# Mutating a minibinder against a DUF995 domain-containing protein

The target is a bacterial DUF995 domain-containing protein.

Target sequence: MKIMTTALLCAFLTLVASSSAAEKEHWRSVKGTSLQKLFQDKEFADGVHFAYQFKAGGTFAGTEMSKRVSGSWRVQGNEFCWKWVRPPDPEECYAVQQDGAHVRLLINGSEAWYGTLQKLP

Starting binder: NVNEDALTEGQRRELQAIQSRFRRLRILPDDDEDDVDGDEEEIFRAFQQAYQRLQERYQRFLRSVQ

The two are predicted to dock like this:
């Protein structure tokens, strides 16, 4: 009498394999007063999950998963900072990198947010 | 099992940001204040994608502190 325990460890994950050699990226750090010009009167969105509109006066509003969200933002030194109103969370600050219209927010060198910045109408 | 006292300040900031994102993802779908009309299937998919990305980010963080 044999119990066959075949652990099928193949996670069936049919991803389209992109053959990516080291792709050349052109991320540039954005710092100081350039951060204010980068974010003011822009929409930051990822096309799937969120869209936030930043006003020059230091507020932002938008949607996240079709829920209305808002908060405040500011530049502190070489970092972009925001603080959410709902739910209220501590202020979080990020280093910012840009590649064309693409922007990523880094905390401790790790990408925390990714999206595009576009002018508001 | 992360020992927060053993983390660097940057790692602690990163963990706090990840934890904040988990709270937001848990609270937003349960909020009855739905001010934006949307396709329910797209909203559900966006939540699943956001949760999956956040889990992947958390796993990368865990590997980086080992």
């Amino acid at each position: 009498m044999k119990i066959m325990t075949t652990a099928l460890l193949c996670a069936f994950l049919t991803l389209v394999a992109s053959s990516s050699a080291a792709e050349k990226e052109h991320w540039r750090s954005v710092k100081g007063t350039s951060l204010q010009k980068l974010f003011q009167d822009k929409e930051f969105a990822d096309g799937v999950h969120f869209a936030y509109q930043f006003k020059a006066g230091g507020t932002f509003a938008g949607t996240e998963m079709s829920k209305r969200v808002s908060g405040s933002w500011r530049v502190q030194g070489n970092e972009f900072c925001w603080k959410w109103v709902r739910p209220p969370d501590p202020e979080e600050c990020y280093a910012v990198q840009q590649d064309g219209a693409h922007v990523r927010l880094l905390i401790n060198g790790s990408e925390a947010w990714y999206g595009t910045l576009q002018k508001l109408p | 099992n992360v020992n927060e006292d053993a983390l660097t300040e940057g790692q602690r900031r990163e963990l706090q940001a990840i934890q904040s994102r988990f709270r937001r993802l848990r609270i937003l779908p349960d909020d009855d204040e739905d001010d934006v009309d949307g396709d329910e299937e797209e909203i559900f998919r966006a939540f699943q994608q956001a949760y999956q990305r956040l889990q992947e980010r958390y796993q990368r963080f865990l590997r980086s502190v080992q």

All structures and changes in binding described here are computed predictions, not measurements.

## Design 1

In simulations of the complex, the R13E, D34I, F47Y variant binds far less favorably than the starting binder, which remains the current lead. No reliable pose emerges. In the lead, helix 1 residue Arg13 forms a salt bridge with target Glu79, hydrogen-bonds to the Cys93 backbone and rests on Ile107, so a glutamate there would face a like charge. Binder Asp34 is peripheral, but Phe47 lies against target Met65, and its mutation may also matter.

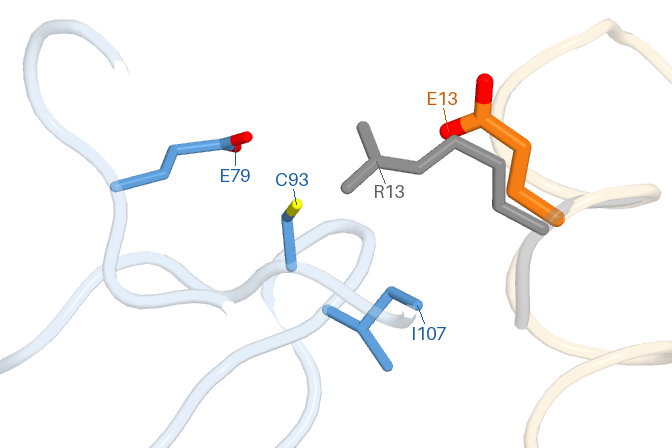
R13E overlaid on the earlier pose, with the old side chain gray, the new one orange, and target Glu79, Cys93 and Ile107 blue. Each close-up shows one of several predicted models, with close polar atoms joined by dashes; the text counts only contacts that most of the models share.

## Design 2

The way I read the prediction, R21F, D35L, R57L is a large loss for binding. The binder's placement becomes uncertain. Its Arg21 had hydrogen-bonded to the target's Ala112 backbone and lain against Trp113, Asp35 had paired with target Arg68, and Arg57 had covered Ala112. Hydrophobic side chains can preserve packing, but cannot supply that hydrogen bond or salt bridge.

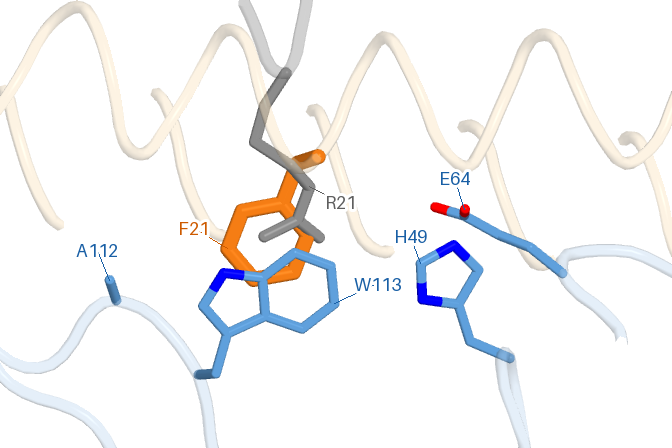
R21F overlaid on the earlier pose, near target His49, Glu64, Ala112 and Trp113.

## Design 3

In terms of predicted binding, E14L, R24F, L28I, G38S makes the binder far inferior to the current lead. With no dependable pose, only the old contacts offer clues. Binder Glu14 hydrogen-bonds to target Asn108 and Ser110, while Arg24 pairs with target Glu64 and packs against Trp84 and Pro87. Leucine and phenylalanine would forfeit those polar links, plausibly a bigger disturbance than the other two mutations.

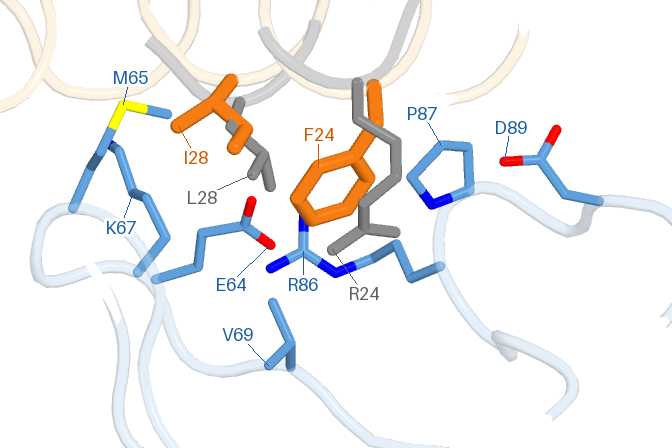
R24F and L28I overlaid on the earlier pose, near target Glu64, Met65, Lys67, Arg86 and Pro87.

## Design 4

The R13M, D34R, V36H variant's predicted engagement with the target fades sharply, leaving no well-defined complex. Methionine at binder position 13 could still touch target Ile107, but has no charge for Glu79. V36H also alters a loop residue that sits against target Thr63 and Ser66, so the cause is not isolated.

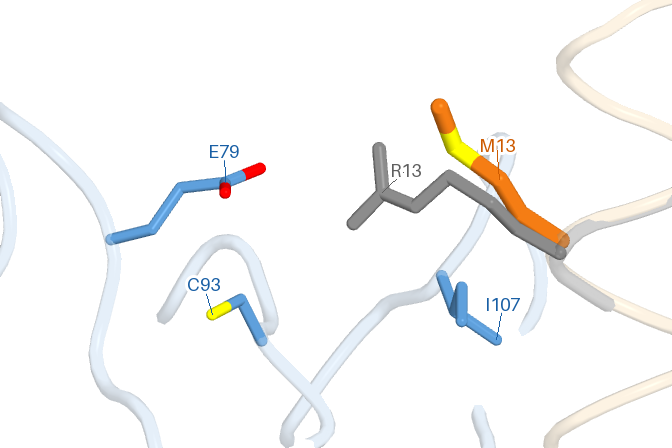
R13M overlaid on the earlier pose, near target Glu79, Cys93 and Ile107.

## Design 5

The binder with L28A, E33A, R53I is a much stronger predicted hit and becomes the current lead. Leu28 had packed against target Glu64, Met65 and Lys67, whereas Ala28 only grazes Arg86. Position 33 loses its faint contacts, and Ile53 trades a salt bridge with target Asp46 for a light touch on His49.

Elsewhere, binder Gln49 gains a hydrogen bond to target His49, Ile27 reaches Arg86, and Arg24 shifts its hydrogen bonding from Arg86 to Lys67. The mutated sites themselves lose contacts, so the gain may come from the helices settling differently, though no single mutation can take the credit.

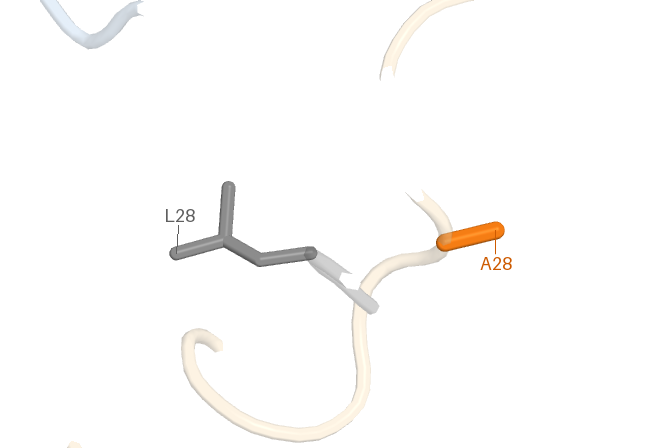
L28A with the old binder overlaid on the new pose, and no target residue near enough to draw.

## Design 6

In simulations, the Q11R, R21W, D32Q variant binds much less favorably than the current lead. It finds no convincing pose. Binder Gln11 and Asp32 only skim the target, which makes position 21 the likeliest cause: a rigid indole may not fit where arginine reaches between target Ala112 and Trp113.

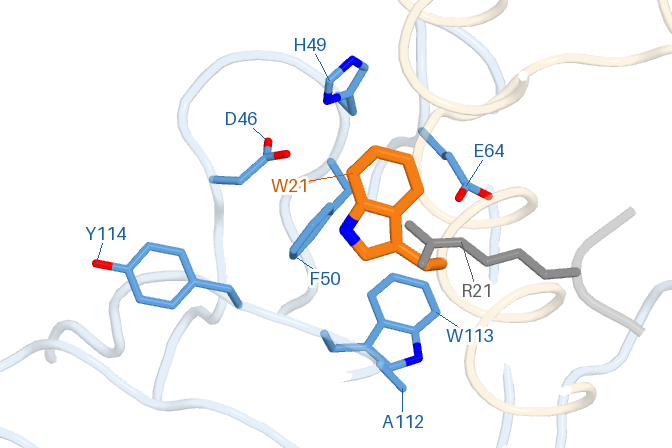
R21W overlaid on the earlier pose, near target His49, Phe50, Glu64, Ala112 and Trp113.

## Design 7

As I see the modelling, G10N, D32S, R57M is a major loss for binding. No trustworthy complex results. Binder Gly10 and Asp32 have only marginal contacts, and methionine could in principle replace Arg57's packing on target Ala112. The old contacts do not explain a drop this large.

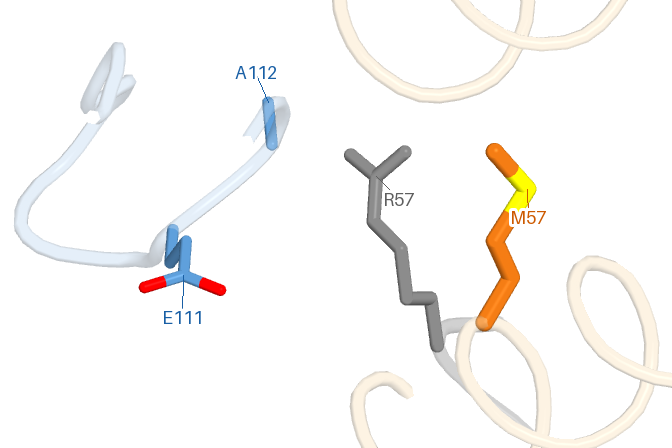
R57M overlaid on the earlier pose, near target Glu111 and Ala112.

## Design 8

For binding the target, R13E, A17L, R24M is expected to make the binder far inferior to the current lead. The pose is unresolved. Two binder arginines lose their ability to pair with target Glu79 and Glu64. Meanwhile, leucine adds bulk where Ala17 just brushes target Glu92, Tyr94 and Ile107.

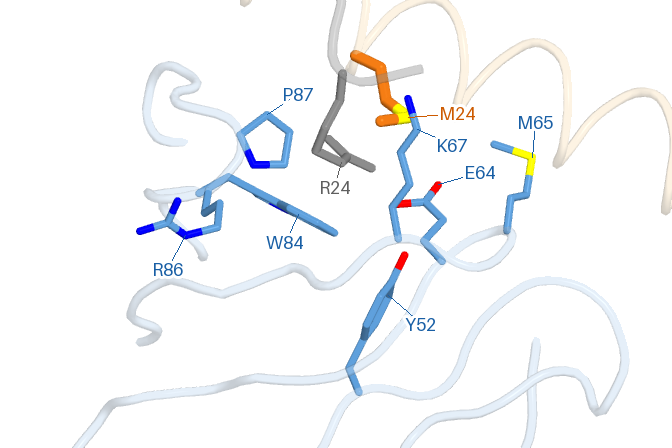
R24M near target Tyr52, Glu64, Lys67, Trp84 and Pro87.

## Design 9

The R21K, R23Q, A46G, R57K variant's modelled engagement falls steeply, and its position on the target is unclear. The lysines keep the charge but lack arginine's flat, multi-donor guanidinium group. R23Q removes the charge that pairs with target Asp89, and A46G may loosen helix 2 where its backbone hydrogen-bonds to target His49.

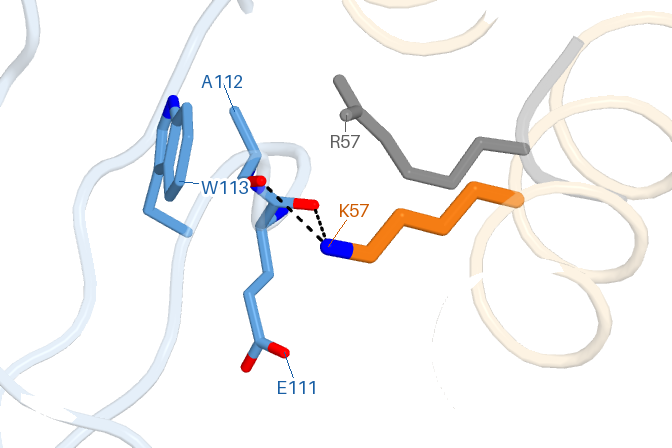
R57K near target Glu111, Ala112 and Trp113.

## Design 10

The binder with R21L, D35E, I43K is a much weaker predicted hit than the current lead. It has no credible docked pose. Leu21 cannot donate the side-chain hydrogen bond to target Ala112, and Lys43 introduces a charge where isoleucine packs on target Ser66. D35E is a mild change at the fringe.

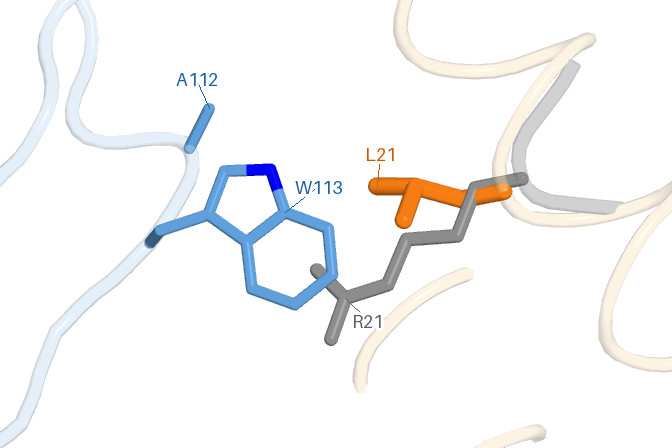
R21L overlaid on the earlier pose, near target Ala112 and Trp113.

## Design 11

In simulations, the E14Y, Q16H, R24M, D35V variant binds far less favorably than the current lead. Its placement is unreliable. Binder Gln16 and Asp35 contribute little contact, so suspicion falls on Glu14, with its hydrogen bonds to target Asn108 and Ser110, and on Arg24. Methionine imitates arginine's long stem but not its charged tip.

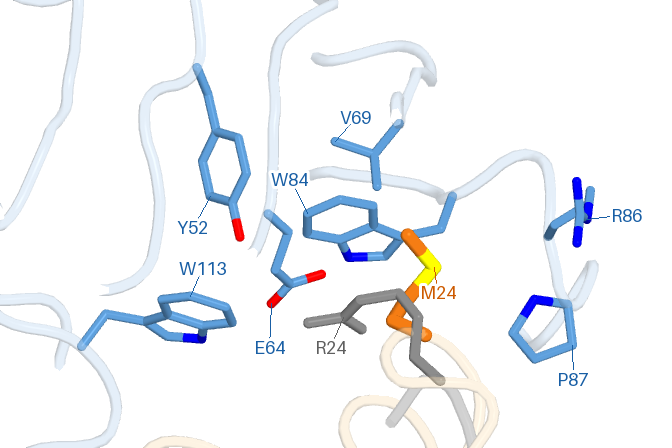
R24M overlaid on the earlier pose, near target Tyr52, Glu64, Trp84 and Pro87.

## Design 12

To my eye, the computed result makes R21L, R24F, D32E a heavy loss for binding. No clear pose survives. D32E is conservative and peripheral, while the other mutations remove neighboring arginines from one face of helix 1. The target patch around Glu64, Trp84 and Trp113 seems to need polar groups as well as hydrophobic bulk.

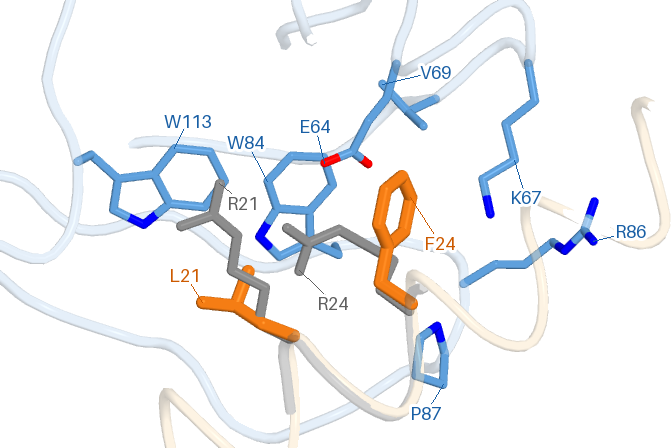
R24F and R21L overlaid on the earlier pose, near target Glu64, Trp84, Pro87 and Trp113.

## Design 13

In terms of predicted binding, S20A, D32H, Q49S, I53Q makes the binder superior to the current lead, and all four mutations carry forward. Ala20 gives up serine's hydrogen bonds to target Asp89 and Glu92 but still packs on Asp89. Ser49 keeps the hydrogen bond to target His49 with less packing, and His32 and Gln53 make only glancing contacts. Binder Ala46 now rests on target Met65. That closer fit, or alanine's helix preference at position 20, may help, but neither is tested alone.

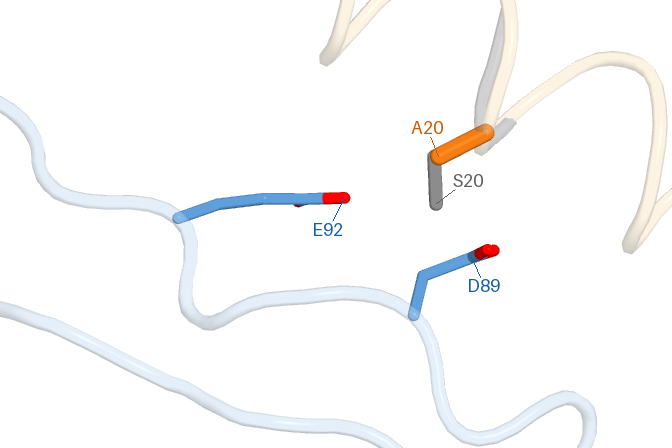
S20A near target Asp89 and Glu92.

## Design 14

The E14Q, A28L, A46Q variant's predicted engagement weakens greatly, although it still docks. Gln14 keeps the hydrogen bond to target Asn108 but loses the one to Ser110. Leu28 returns to target Glu64 and Lys67, and Gln46 bonds to the Val48 backbone in place of His49. Binder Leu25 and Phe47 gain packing on target Met65, yet Arg13 leaves target Ile107 and Ala20 leaves Asp89. The added bulk may lever helix 1 out of position.

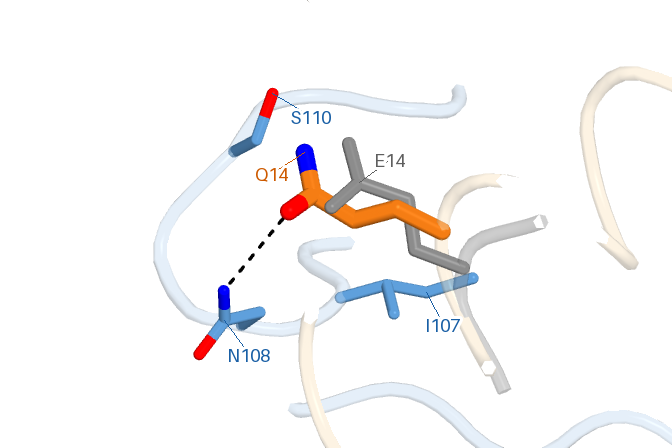
E14Q near target Ile107, Asn108 and Ser110.

## Design 15

The binder with E14Y, L25Y, A28R, A46G is a far weaker predicted hit than the current lead. Tyr14 spreads over target Ile107 and Ser110 through Ala112, exchanging glutamate's hydrogen bonds for one to the Glu111 backbone. Tyr25 packs on target Glu64 and Met65, Arg28 finds no lasting partner, and Gly46 loses Met65. Binder Arg24 gains a salt bridge to target Asp89, but Arg13 loses its bridge to Glu79 and Ala20 its packing. The new contacts apparently do not compensate.

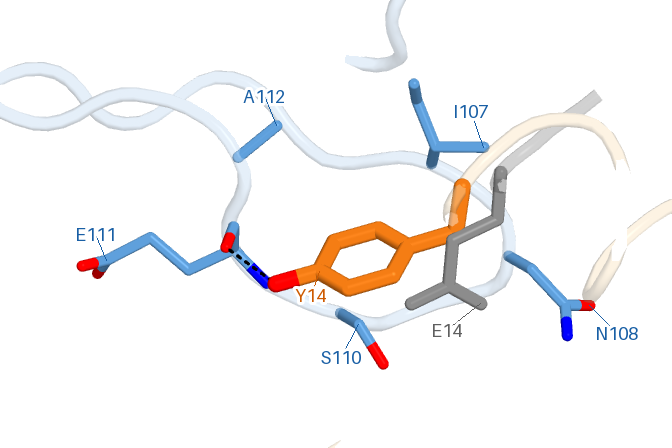
E14Y near target Ile107, Asn108, Ser110, Glu111 and Ala112.

## Design 16

In simulations, the G10M, A17L, A28V, A46E variant binds much less favorably than the current lead. It cannot be placed reliably. Every mutation enlarges a small binder residue. Leu17 may crowd target Tyr94 and Ile107, and Glu46 brings a charge to where alanine meets target Met65.

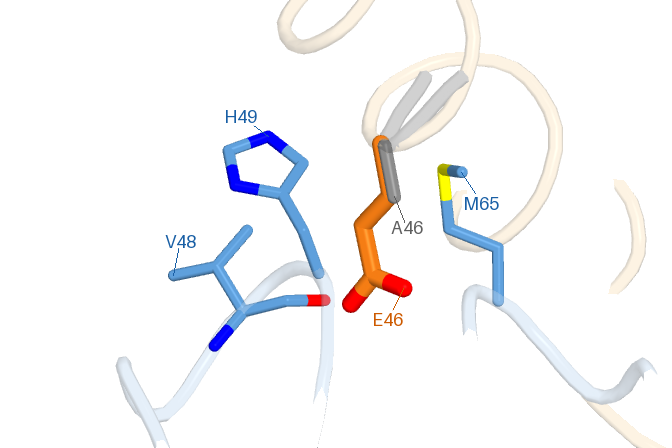
A46E overlaid on the earlier pose, near target Val48, His49 and Met65.

## Design 17

My reading of the prediction is that A20Y, A28Q, A46S is a large loss for binding. The complex is poorly defined. Binder Ala20 already touches target Asp89, so a tyrosine ring may not fit. Ser46 also makes the contact with target Met65 more polar, while Ala28 has no steady contact to lose.

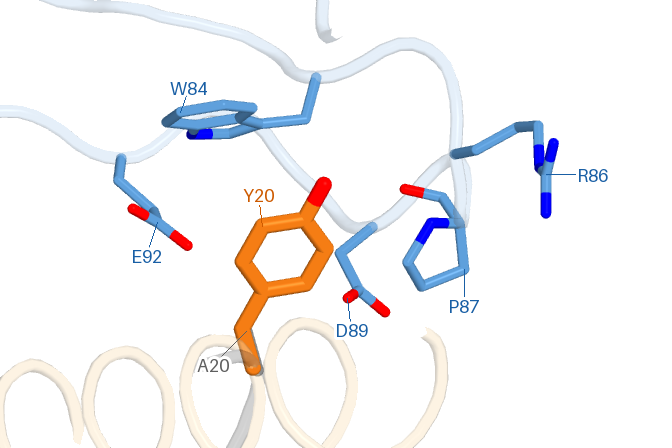
A20Y overlaid on the earlier pose, near target Trp84, Arg86, Pro87, Asp89 and Glu92.

## Design 18

For binding the target, A17L, A28F, I43L is predicted to leave the binder far inferior to the current lead. No stable placement is found. I43L reshapes the contact with target Ser66, and the other mutations replace alanines with bulky groups. All three designs containing A17L fare badly, consistent with limited room near target Tyr94, although it always has companions.

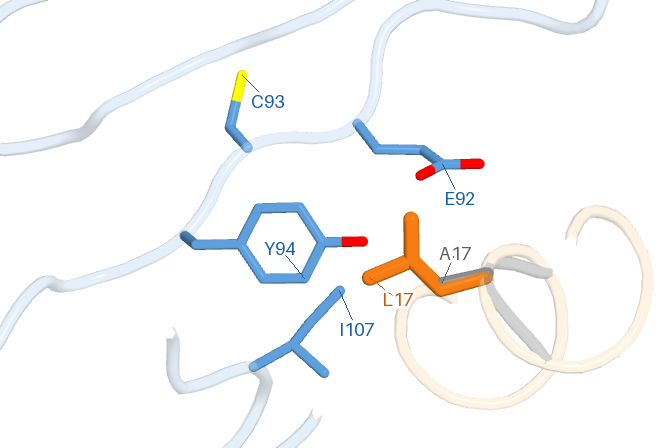
A17L overlaid on the earlier pose, near target Glu92, Cys93, Tyr94 and Ile107.

## What the predictions favor

The best binder is design 13, which carries S20A, L28A, D32H, E33A, Q49S and R53Q relative to the start. Its predicted binding is far better than the starting binder's, and its interface is modelled with confidence.

Final binder: NVNEDALTEGQRRELQAIQARFRRLRIAPDDHADDVDGDEEEIFRAFQSAYQQLQERYQRFLRSVQ

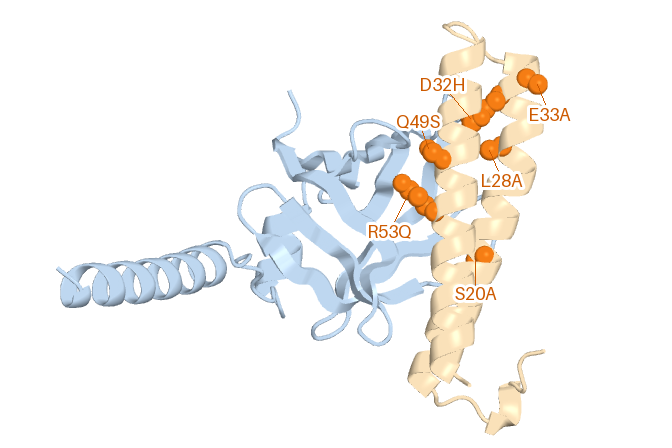
The final complex, with the target pale blue, the binder pale orange, and side chains that differ from the start as orange spheres.

The predictions favor an arginine-rich face on helix 1. In the final model, binder Arg13, Arg21 and Arg23 pair with target Glu79, Glu64 and Asp89, respectively. Binder Arg21 also lies against target Trp113, Arg24 against Trp84 and Pro87, and Ile27 against Pro87. Binder Glu14 supplies a carboxylate for target Asn108 and Ser110.

On helix 2, the favored residues are alanines at 46 and 50 against target His49 and Met65, and a small polar Ser49 to hydrogen-bond to His49. Binder Ile43 covers target Ser66, and Arg57 covers Ala112.

Because mutations always come in groups, each positional preference is an inference. Still, the predictions argue for keeping binder positions 17, 20, 28 and 46 as alanine, and against replacing the interface arginines or Glu14, especially with hydrophobic residues. They favor a close fit that preserves the polar anchors over larger side chains that merely add contacts.